A minibinder against large ribosomal subunit protein uL23

Target, large ribosomal subunit protein uL23: MNSSCEKIFGVLRSPRVSEKSSRLQEISNVYVFEVSSDATKIDVKNAVERLFDVKVGVVRVLNVKGKSKSFRNRGGSRSGWRKAYVRLIDGQSIDVASSV

Starting binder: PSPSEEEMKRIIREALEKARKLLKSGKTEEAEEIALKLLRKMLIVAMKSGDNEAFRRVKSKLMEEFRKLKEEERNQ

Here is the predicted structure of the unmutated complex.
């Protein structure tokens, strides 16, 4: 069965790239991802280790609320998403090239 | 489509041809490794470009195409 492959695809929904996340990568070796709402710390760790061939030291997950305060969800925008902070052990990195 | 999306689509096309050959040879685990390496490459492209929406669209396409390939070989 290929359930682990499908789980990896389902767990990592997208990377979260911003100026803050880029600093986290450089300073703390921390990578930020949007993950499935059902993702656990173990799911995220396994997905990242399997996908990038790295060792993960710490995973923290949290749910982020959408910005409903501004306009009370006019138009049915997303109400929230799940964020994962993934810290690799020292000496490990994901080959996100230094910016050009 | 953005340049990052076009790059991801090109990578997918090349990788799916390899995966199809491996599945025909009964090497299912090797075909799955190609799919995972492809997802890794697409994630890296998305991280460089910041184009998360293109990544989501292309990932959905990759999953659909790979599923179709496995179903085709299962029906053989």
């Amino acid at each position: 069965m290929n359930s682990s492959c499908e789980k990896i695809f389902g767990v990592l929904r997208s990377p979260r790239v911003s100026e803050k996340s880029s600093r986290l990568q450089e300073i703390s070796n921390v990578y930020v991802f949007e993950v499935s709402s059902d993702a656990t710390k173990i799911d995220v760790k396994n997905a990242v280790e399997r996908l990038f061939d790295v060792k993960v030291g710490v995973v923290r997950v949290l749910n982020v609320k959408g910005k409903s305060k501004s306009f009370r969800n006019r138009g049915g925008s997303r109400s929230g998403w799940r964020k994962a902070y993934v810290r690799l052990i020292d000496g490990q990195s994901i080959d996100v090239a230094s910016s050009v | 489509p953005s340049p990052s999306e076009e790059e991801m689509k090109r990578i997918i096309r090349e990788a799916l041809e390899k995966a199809r050959k491996l599945l025909k040879s009964g090497k299912t685990e090797e075909a799955e490794e190609i799919a995972l390496k492809l997802l890794r490459k697409m994630l890296i492209v998305a991280m460089k470009s910041g184009d998360n929406e293109a990544f989501r669209r292309v990932k959905s396409k990759l999953m659909e195409e790979f599923r179709k390939l496995k179903e085709e070989e299962r029906n053989q």

All structures here were modeled rather than measured, so every effect on binding is a prediction.

Mutant 1 changed binder Glu32 to Gln, Leu39 to Tyr, Arg56 to Tyr and Lys59 to Glu. Given these substitutions, it was expected to bind less well than the starting design, which remained the template. Tyr39 took over the hydrogen bonds Lys59 had made to the backbone of target Phe9 and Leu12, while Glu59, a poor donor, hardly reached the target. The salt bridge from position 56 to target Glu34 became a hydrogen bond. Losing the positive charges may have outweighed what Tyr39 added.

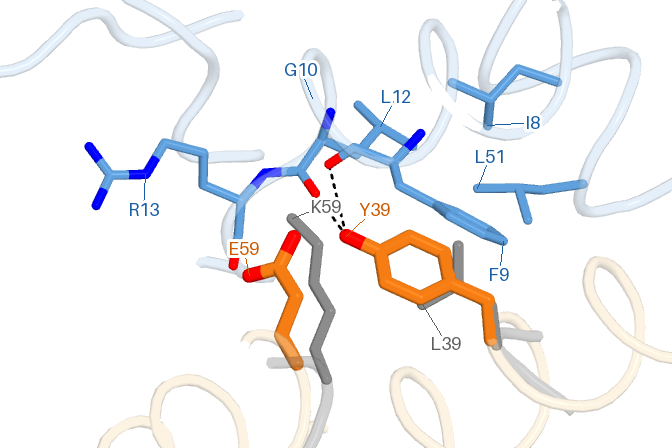
Leu39 to Tyr and Lys59 to Glu, with old side chains gray, new ones orange, and target residues including Phe9, Leu12 and Leu51 blue. These views use one predicted model apiece and draw its polar contacts as dashes; the text goes by what most predictions agree on, which may be fewer bonds.

Mutant 2 changed binder Lys18 to Glu, Ile44 to Lys, Lys48 to Arg and Leu62 to Phe. For predicted binding, the set was beneficial, and it became the template. Positions 44 and 48, previously marginal, now hydrogen-bonded to the backbone of target Asp95 and Val96, respectively. Long donor side chains plausibly suited the exposed carbonyls of this C-terminal loop, though no substitution was isolated. Phe62 stayed against target Phe9, and Glu18 lay outside the interface.

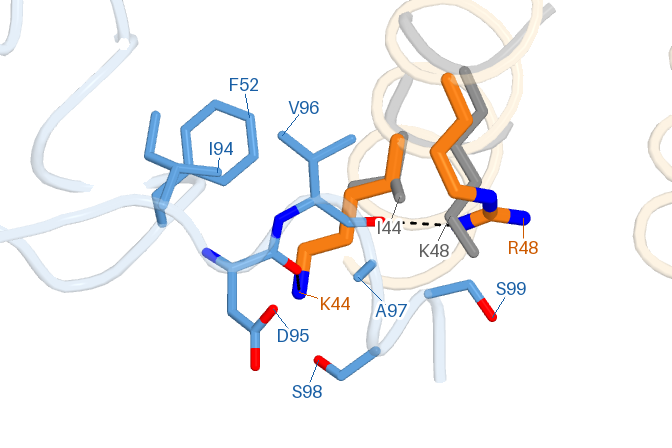
Ile44 to Lys and Lys48 to Arg beside target Asp95, Val96 and Ala97.

Mutant 3 changed binder Glu33 to Asn, Leu43 to Phe, Arg56 to His and Met63 to Arg. The model suggested that affinity stayed about where it was, so the template was kept. Phe43 spread onto target Leu12, Ser14 and Phe33, and Arg63 paired with target Glu6. Positions 33 and 56, however, gave up their salt bridges to target Arg50 and Glu34. Gains and losses may have canceled.

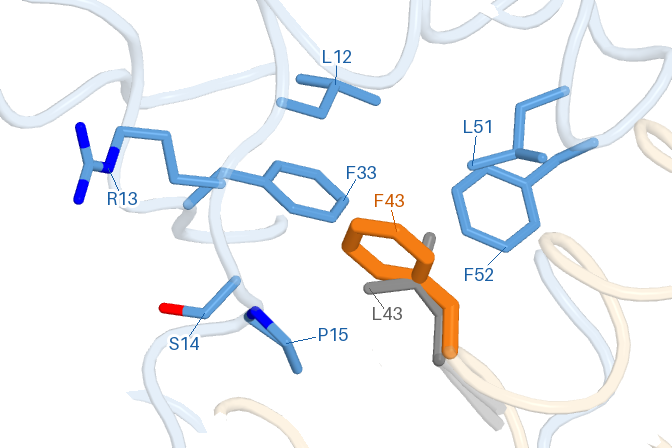
Leu43 to Phe among target Leu12, Pro15, Phe33 and Phe52.

Mutant 4 changed binder Ala15 to Gly and Asn52 to Ser. The pair seemed to enhance predicted affinity and was carried forward. Ser52, in helix 3, hydrogen-bonded to the backbone of target Pro15 as Asn had, and position 15, in helix 1, had no lasting target contact. The contacts did not explain the gain.

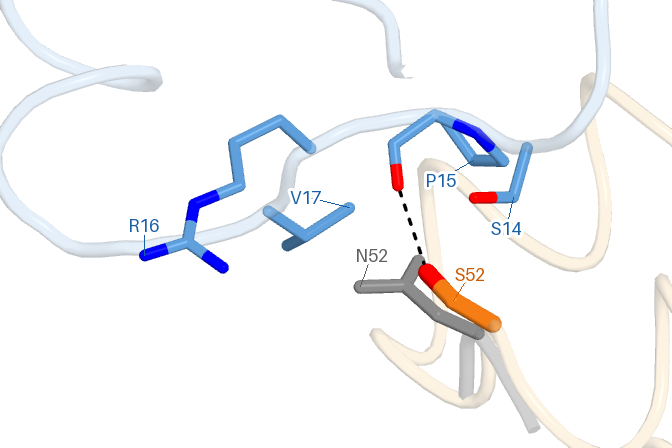
Asn52 to Ser near target Ser14, Pro15 and Arg16.

Mutant 5 changed binder Ser4 to Ala, Gly15 to Ala, Arg56 to Lys and Met63 to Lys. In terms of computed binding, this was neither a gain nor a loss, and the template stood. Lys56 preserved the salt bridge to target Glu34, and Lys63 lay against target Phe9 as Met had. Restoring Ala15 at no evident cost hinted that Ser52 mattered more in mutant 4.

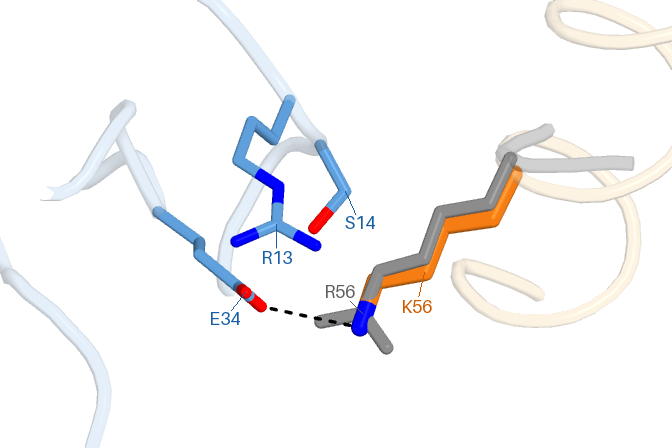
Arg56 to Lys with target Arg13, Ser14 and Glu34.

Mutant 6 changed binder Arg40 to Lys and Met63 to Glu. Given this pair, it was expected to roughly equal the template in binding and was not adopted. Lys40 still rested on target Leu51 and Phe52 but lacked arginine's hydrogen bonds to the backbone of target Leu51 and Val100. Those bonds appeared dispensable when a long cation remained. Glu63 maintained contact with target Phe9.

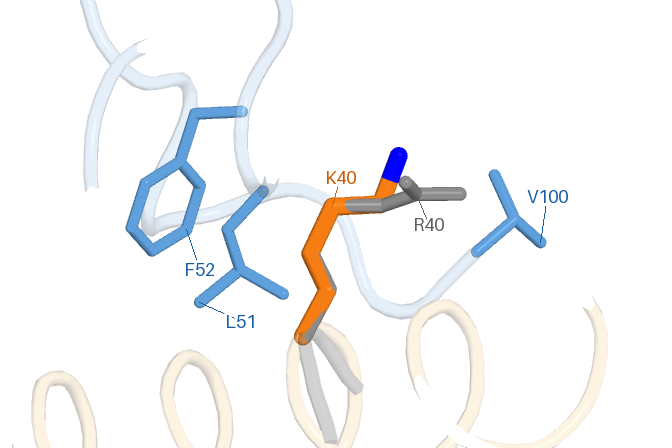
Arg40 to Lys beside target Leu51, Phe52 and Val100.

Mutant 7 changed binder Arg40 to Gln, Lys44 to Gln, Lys59 to Arg and Arg67 to Lys. For modeled binding, the combination was harmful and was dropped. Gln40 lost arginine's backbone hydrogen bonds, and Gln44 left target Phe52 while still bonding to the C-terminal loop. Arg59 kept its backbone bonds but approached target Arg13. Repulsion there, or less positive charge on helix 2, could have been responsible.

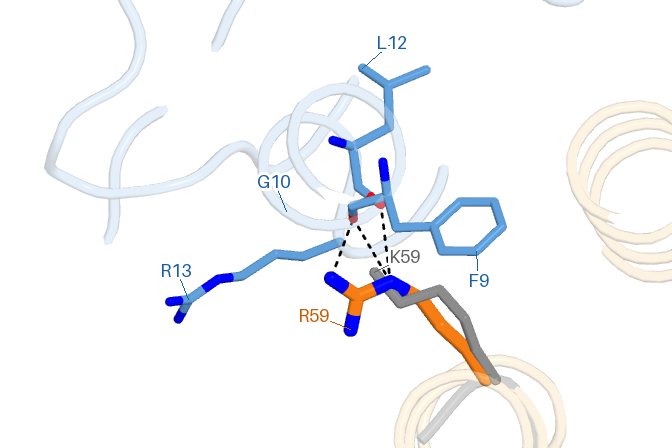
Lys59 to Arg near target Phe9, Leu12 and Arg13.

Mutant 8 changed binder Ala35 to Asn, Leu36 to Phe, Ala46 to Leu and Arg56 to Met. The model suggested far lower affinity, and the template was retained. The binder could not be placed reliably, so new contacts could not be read. Leu36 had fitted against target Cys5, Ile8 and Arg50, and Ala46 against target Pro15. Larger residues may have crowded these sites, and Met56 could not form a salt bridge.

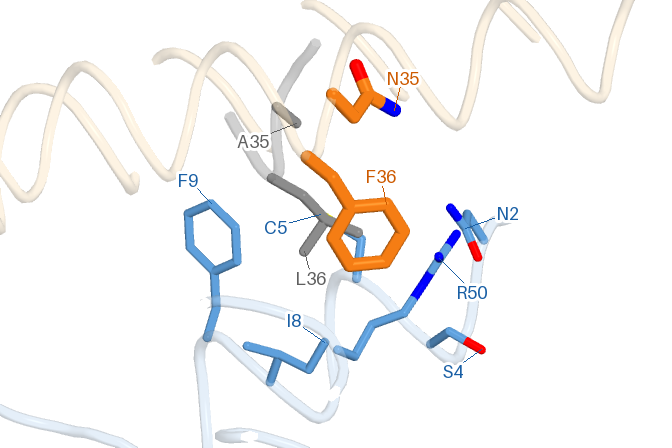
Leu36 to Phe and Ala35 to Asn with target Cys5, Ile8, Phe9 and Arg50.

Mutant 9 changed binder Ala35 to Met, Ala46 to Tyr, Arg56 to Tyr and Lys70 to Leu. These seemed to diminish predicted affinity sharply and were discarded. Tyr46 reached target Pro15 and Val17, but binder Ser52 and Phe55 lost their hold on that proline, perhaps displaced by the ring. Tyr56 also forfeited the salt bridge to target Glu34.

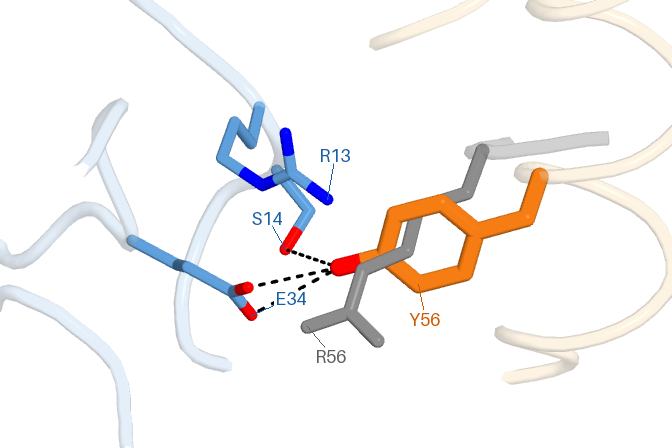
Arg56 to Tyr beside target Arg13, Ser14 and Glu34.

Mutant 10 changed binder Glu32 to Leu, Glu33 to Asp, Arg40 to Tyr and Lys59 to Trp. In terms of predicted binding, it was a large step backward from the template. The shorter Asp33 no longer paired with target Arg50, neither new aromatic residue reproduced its predecessor's backbone hydrogen bonds, and Trp59 only grazed target Phe9. These polar losses probably added up.

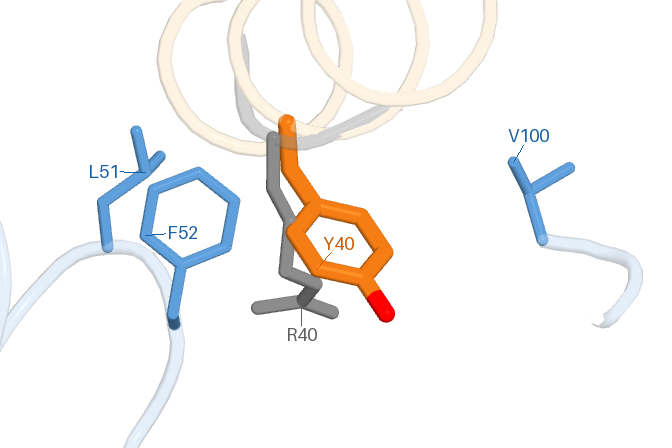
Arg40 to Tyr with target Leu51, Phe52 and Val100.

Mutant 11 changed binder Ala35 to Leu, Arg40 to Thr, Leu43 to Ile and Phe55 to His. Given these, it was expected to fall short of the template in binding. Thr40 bonded to target Leu51 but no longer to Val100. His55 traded packing against target Arg13 and Ser14 for a hydrogen bond to that arginine's backbone. Ile43 kept leucine's partners, and new contacts, including Leu35 against target Phe9, apparently did not compensate.

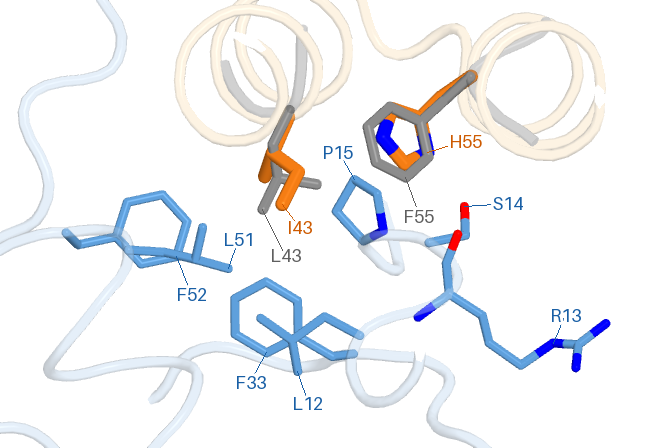
Leu43 to Ile and Phe55 to His among target Arg13, Ser14, Pro15 and Phe52.

Mutant 12 changed binder Thr28 to Ser and Lys44 to His. For computed binding, the pair was harmful and was set aside. His44 held the backbone of target Asp95 but left target Phe52, and binder Arg48 lost its hydrogen bond to target Val96. Since position 28 had no persistent contact, the shorter, largely neutral histidine was the likelier cause.

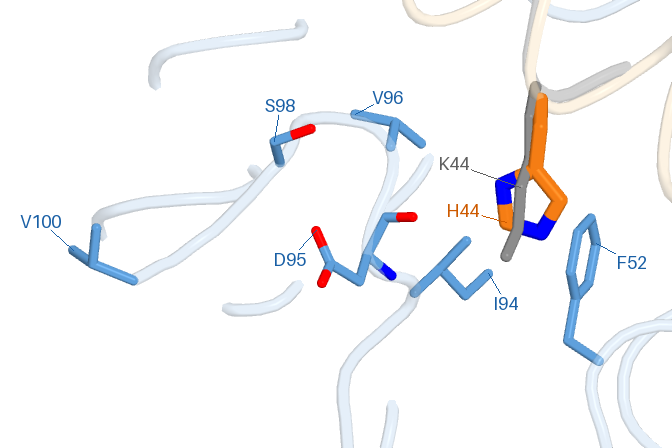
Lys44 to His near target Phe52, Asp95 and Val96.

Mutant 13 changed binder Glu32 to Tyr, Leu36 to Trp, Lys44 to Asn and Arg48 to Tyr. The model put affinity far below the template's. Asn44 and Tyr48 still touched target Val96, but neither hydrogen-bonded to its loop, suggesting that packing alone was insufficient there. Trp36 exchanged target Cys5 for Phe9 and Leu51, while binder Arg40 came away from target Phe52.

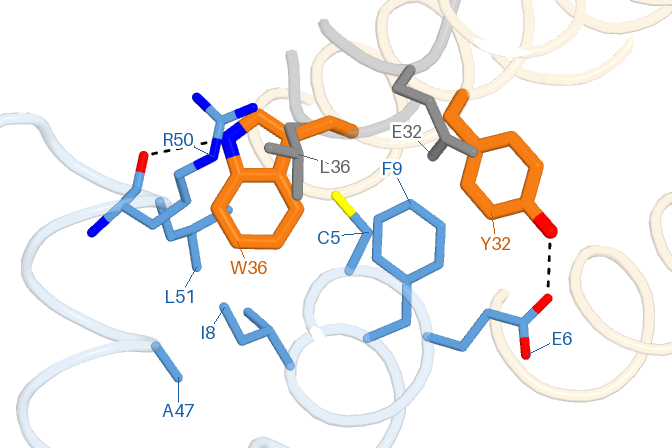
Leu36 to Trp and Glu32 to Tyr beside target Cys5, Ile8, Phe9 and Arg50.

Mutant 14 changed binder Met47 to Tyr and Lys59 to Phe. Together they seemed to diminish modeled affinity greatly, and the template stayed. Tyr47 added contact with target Val17, but binder Ala46 left target Pro15, and binder Lys44 and Arg48 lost their bonds to target Asp95 and Val96. The rigid ring may have shifted helix 2. Phe59 lay against target Phe9, without lysine's backbone hydrogen bonds.

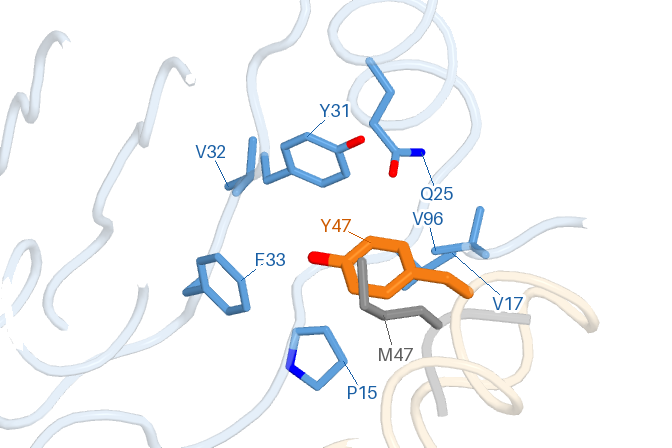
Met47 to Tyr among target Pro15, Val17, Tyr31 and Val96.

Mutant 15 changed binder Leu43 to Met, Arg56 to Lys, Lys59 to Phe and Met63 to Lys. In terms of predicted binding, it improved on the template and replaced it. Flexible Met43 kept target Pro15 and Phe52 and added Leu12 and Phe33. Lys56 paired with target Glu34 without arginine's closeness to target Arg13, while Phe59 and Lys63 leaned on target Phe9. Both lysines had appeared in the neutral mutant 5, so nonpolar packing by Met43, Phe59 or both was the likelier benefit. This also pointed to Tyr47 as the liability in mutant 14.

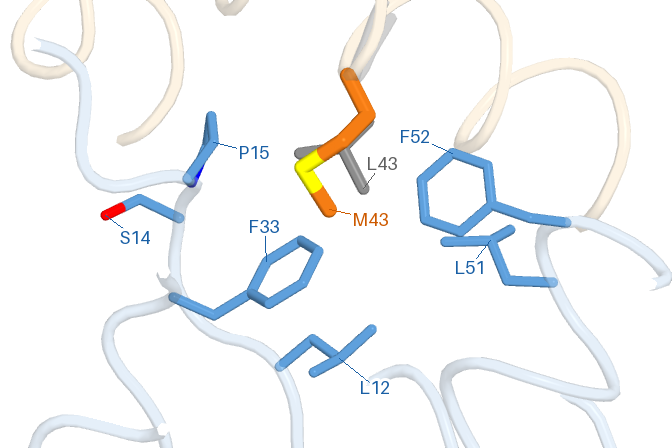
Leu43 to Met among target Leu12, Pro15, Phe33 and Phe52.

Mutant 16 changed binder Glu32 to His, Lys41 to Arg, Phe59 to Lys and Lys63 to Asp. Given these substitutions, it was expected to bind more weakly than the new template. His32 gained target Asn2, Arg41 engaged target Ser99 and Val100, and Lys59 bonded to the backbone of target Phe9. Short Asp63, however, scarcely reached that residue. Poorer nonpolar cover of its ring may have outweighed the additions.

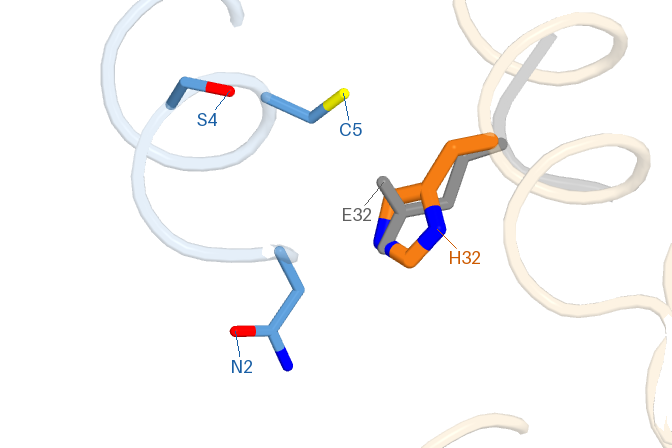
Glu32 to His near target Asn2, Ser4 and Cys5.

Mutant 17 changed binder Leu39 to Glu, Arg48 to Lys, Ser52 to Ala and Phe66 to Leu. For predicted binding, the set was very harmful and was not kept. Glu39 put a carboxylate against target Phe9 and Leu51, where shedding water was probably costly. Lys48 lost the backbone hydrogen bonds to target Val96 and Ser98, and Ala52, lacking a hydroxyl, merely touched target Pro15. Position 66 moved from target Cys5 to Phe9.

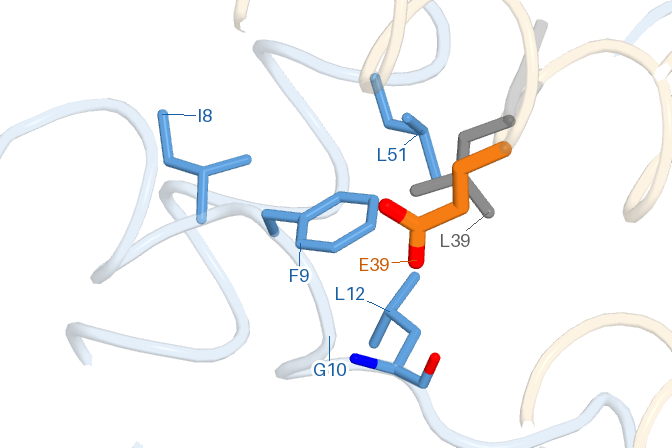
Leu39 to Glu beside target Phe9, Leu12 and Leu51.

Mutant 18 changed binder Arg40 to Ala and Glu65 to Arg. The model suggested that this left affinity lower than the template's. Ala40 still touched target Leu51 and Phe52 but offered neither charge nor side-chain hydrogen bonds, and binder Lys44 lost its bond to target Asp95. With position 65 off the interface, shortening residue 40 was the more plausible cause.

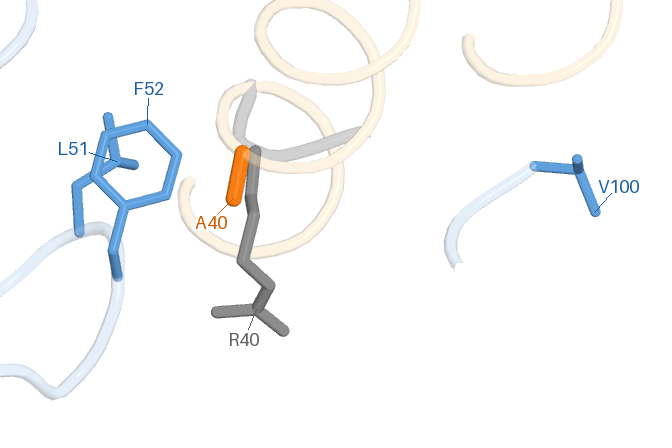
Arg40 to Ala with target Leu51, Phe52 and Val100.

Mutant 19 changed binder Glu7 to Leu and Ser25 to Gln. The pair seemed to diminish computed affinity and was not adopted. Both positions lay in helix 1 and neither engaged the target consistently before or after, so the contacts offered no explanation.

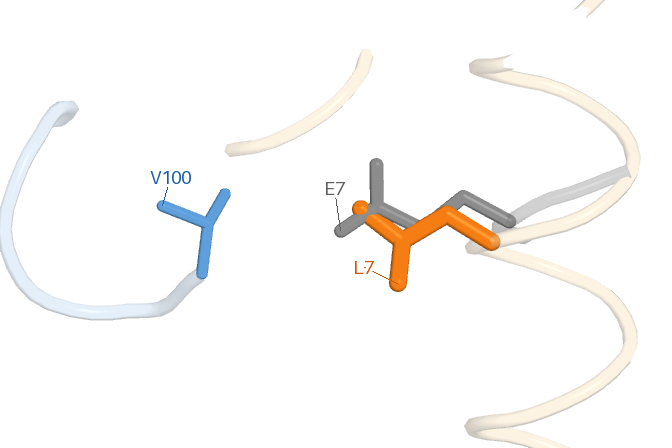
Glu7 to Leu, shown with target Val100.

The best design overall was mutant 15, which had a confidently modeled interface and was predicted to bind far better than the start. It combined the substitutions of mutants 2, 4 and 15.

Final binder: PSPSEEEMKRIIREGLEEARKLLKSGKTEEAEEIALKLLRKMMKVAMRSGDSEAFKRVFSKFKEEFRKLKEEERNQ

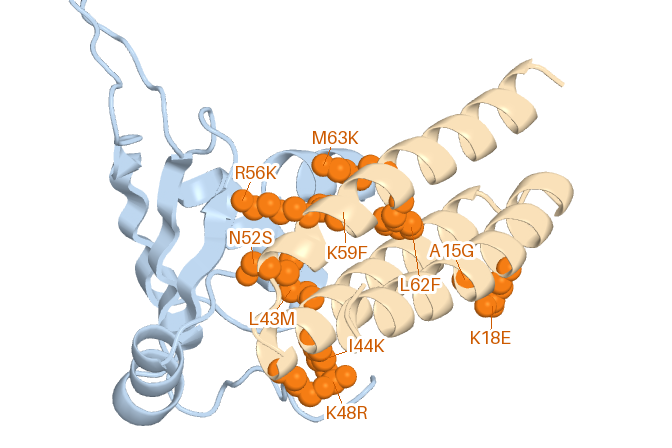
The whole final complex, with the target pale blue, the binder pale orange and side chains that differ from the start as orange spheres.

The predictions favored a binder that covered the target's nonpolar surface with helices 2 and 3, although each preference was inferred from grouped substitutions. Binder Leu39, Phe59, Phe62 and a long side chain at 63 surrounded target Phe9, and binder Leu36 met target Cys5 and Ile8. Around target Pro15 and Phe33, the favored binder residues were flexible methionines at 43 and 47, with a small Ala46 and an aromatic Phe55 against the proline.

Around that core, the predictions favored a long cation at binder position 40, the long donors Lys44 and Arg48 for the backbone of the target's C-terminal loop, and the small donor Ser52 for the backbone of target Pro15. Lys or Arg at binder position 56 complemented target Glu34, and binder Lys70 paired with target Glu6. The predictions argued against bulky residues at 46, aromatic rings at 36 or 47, a carboxylate at 39, and short or neutral replacements at 40, 44 and 48.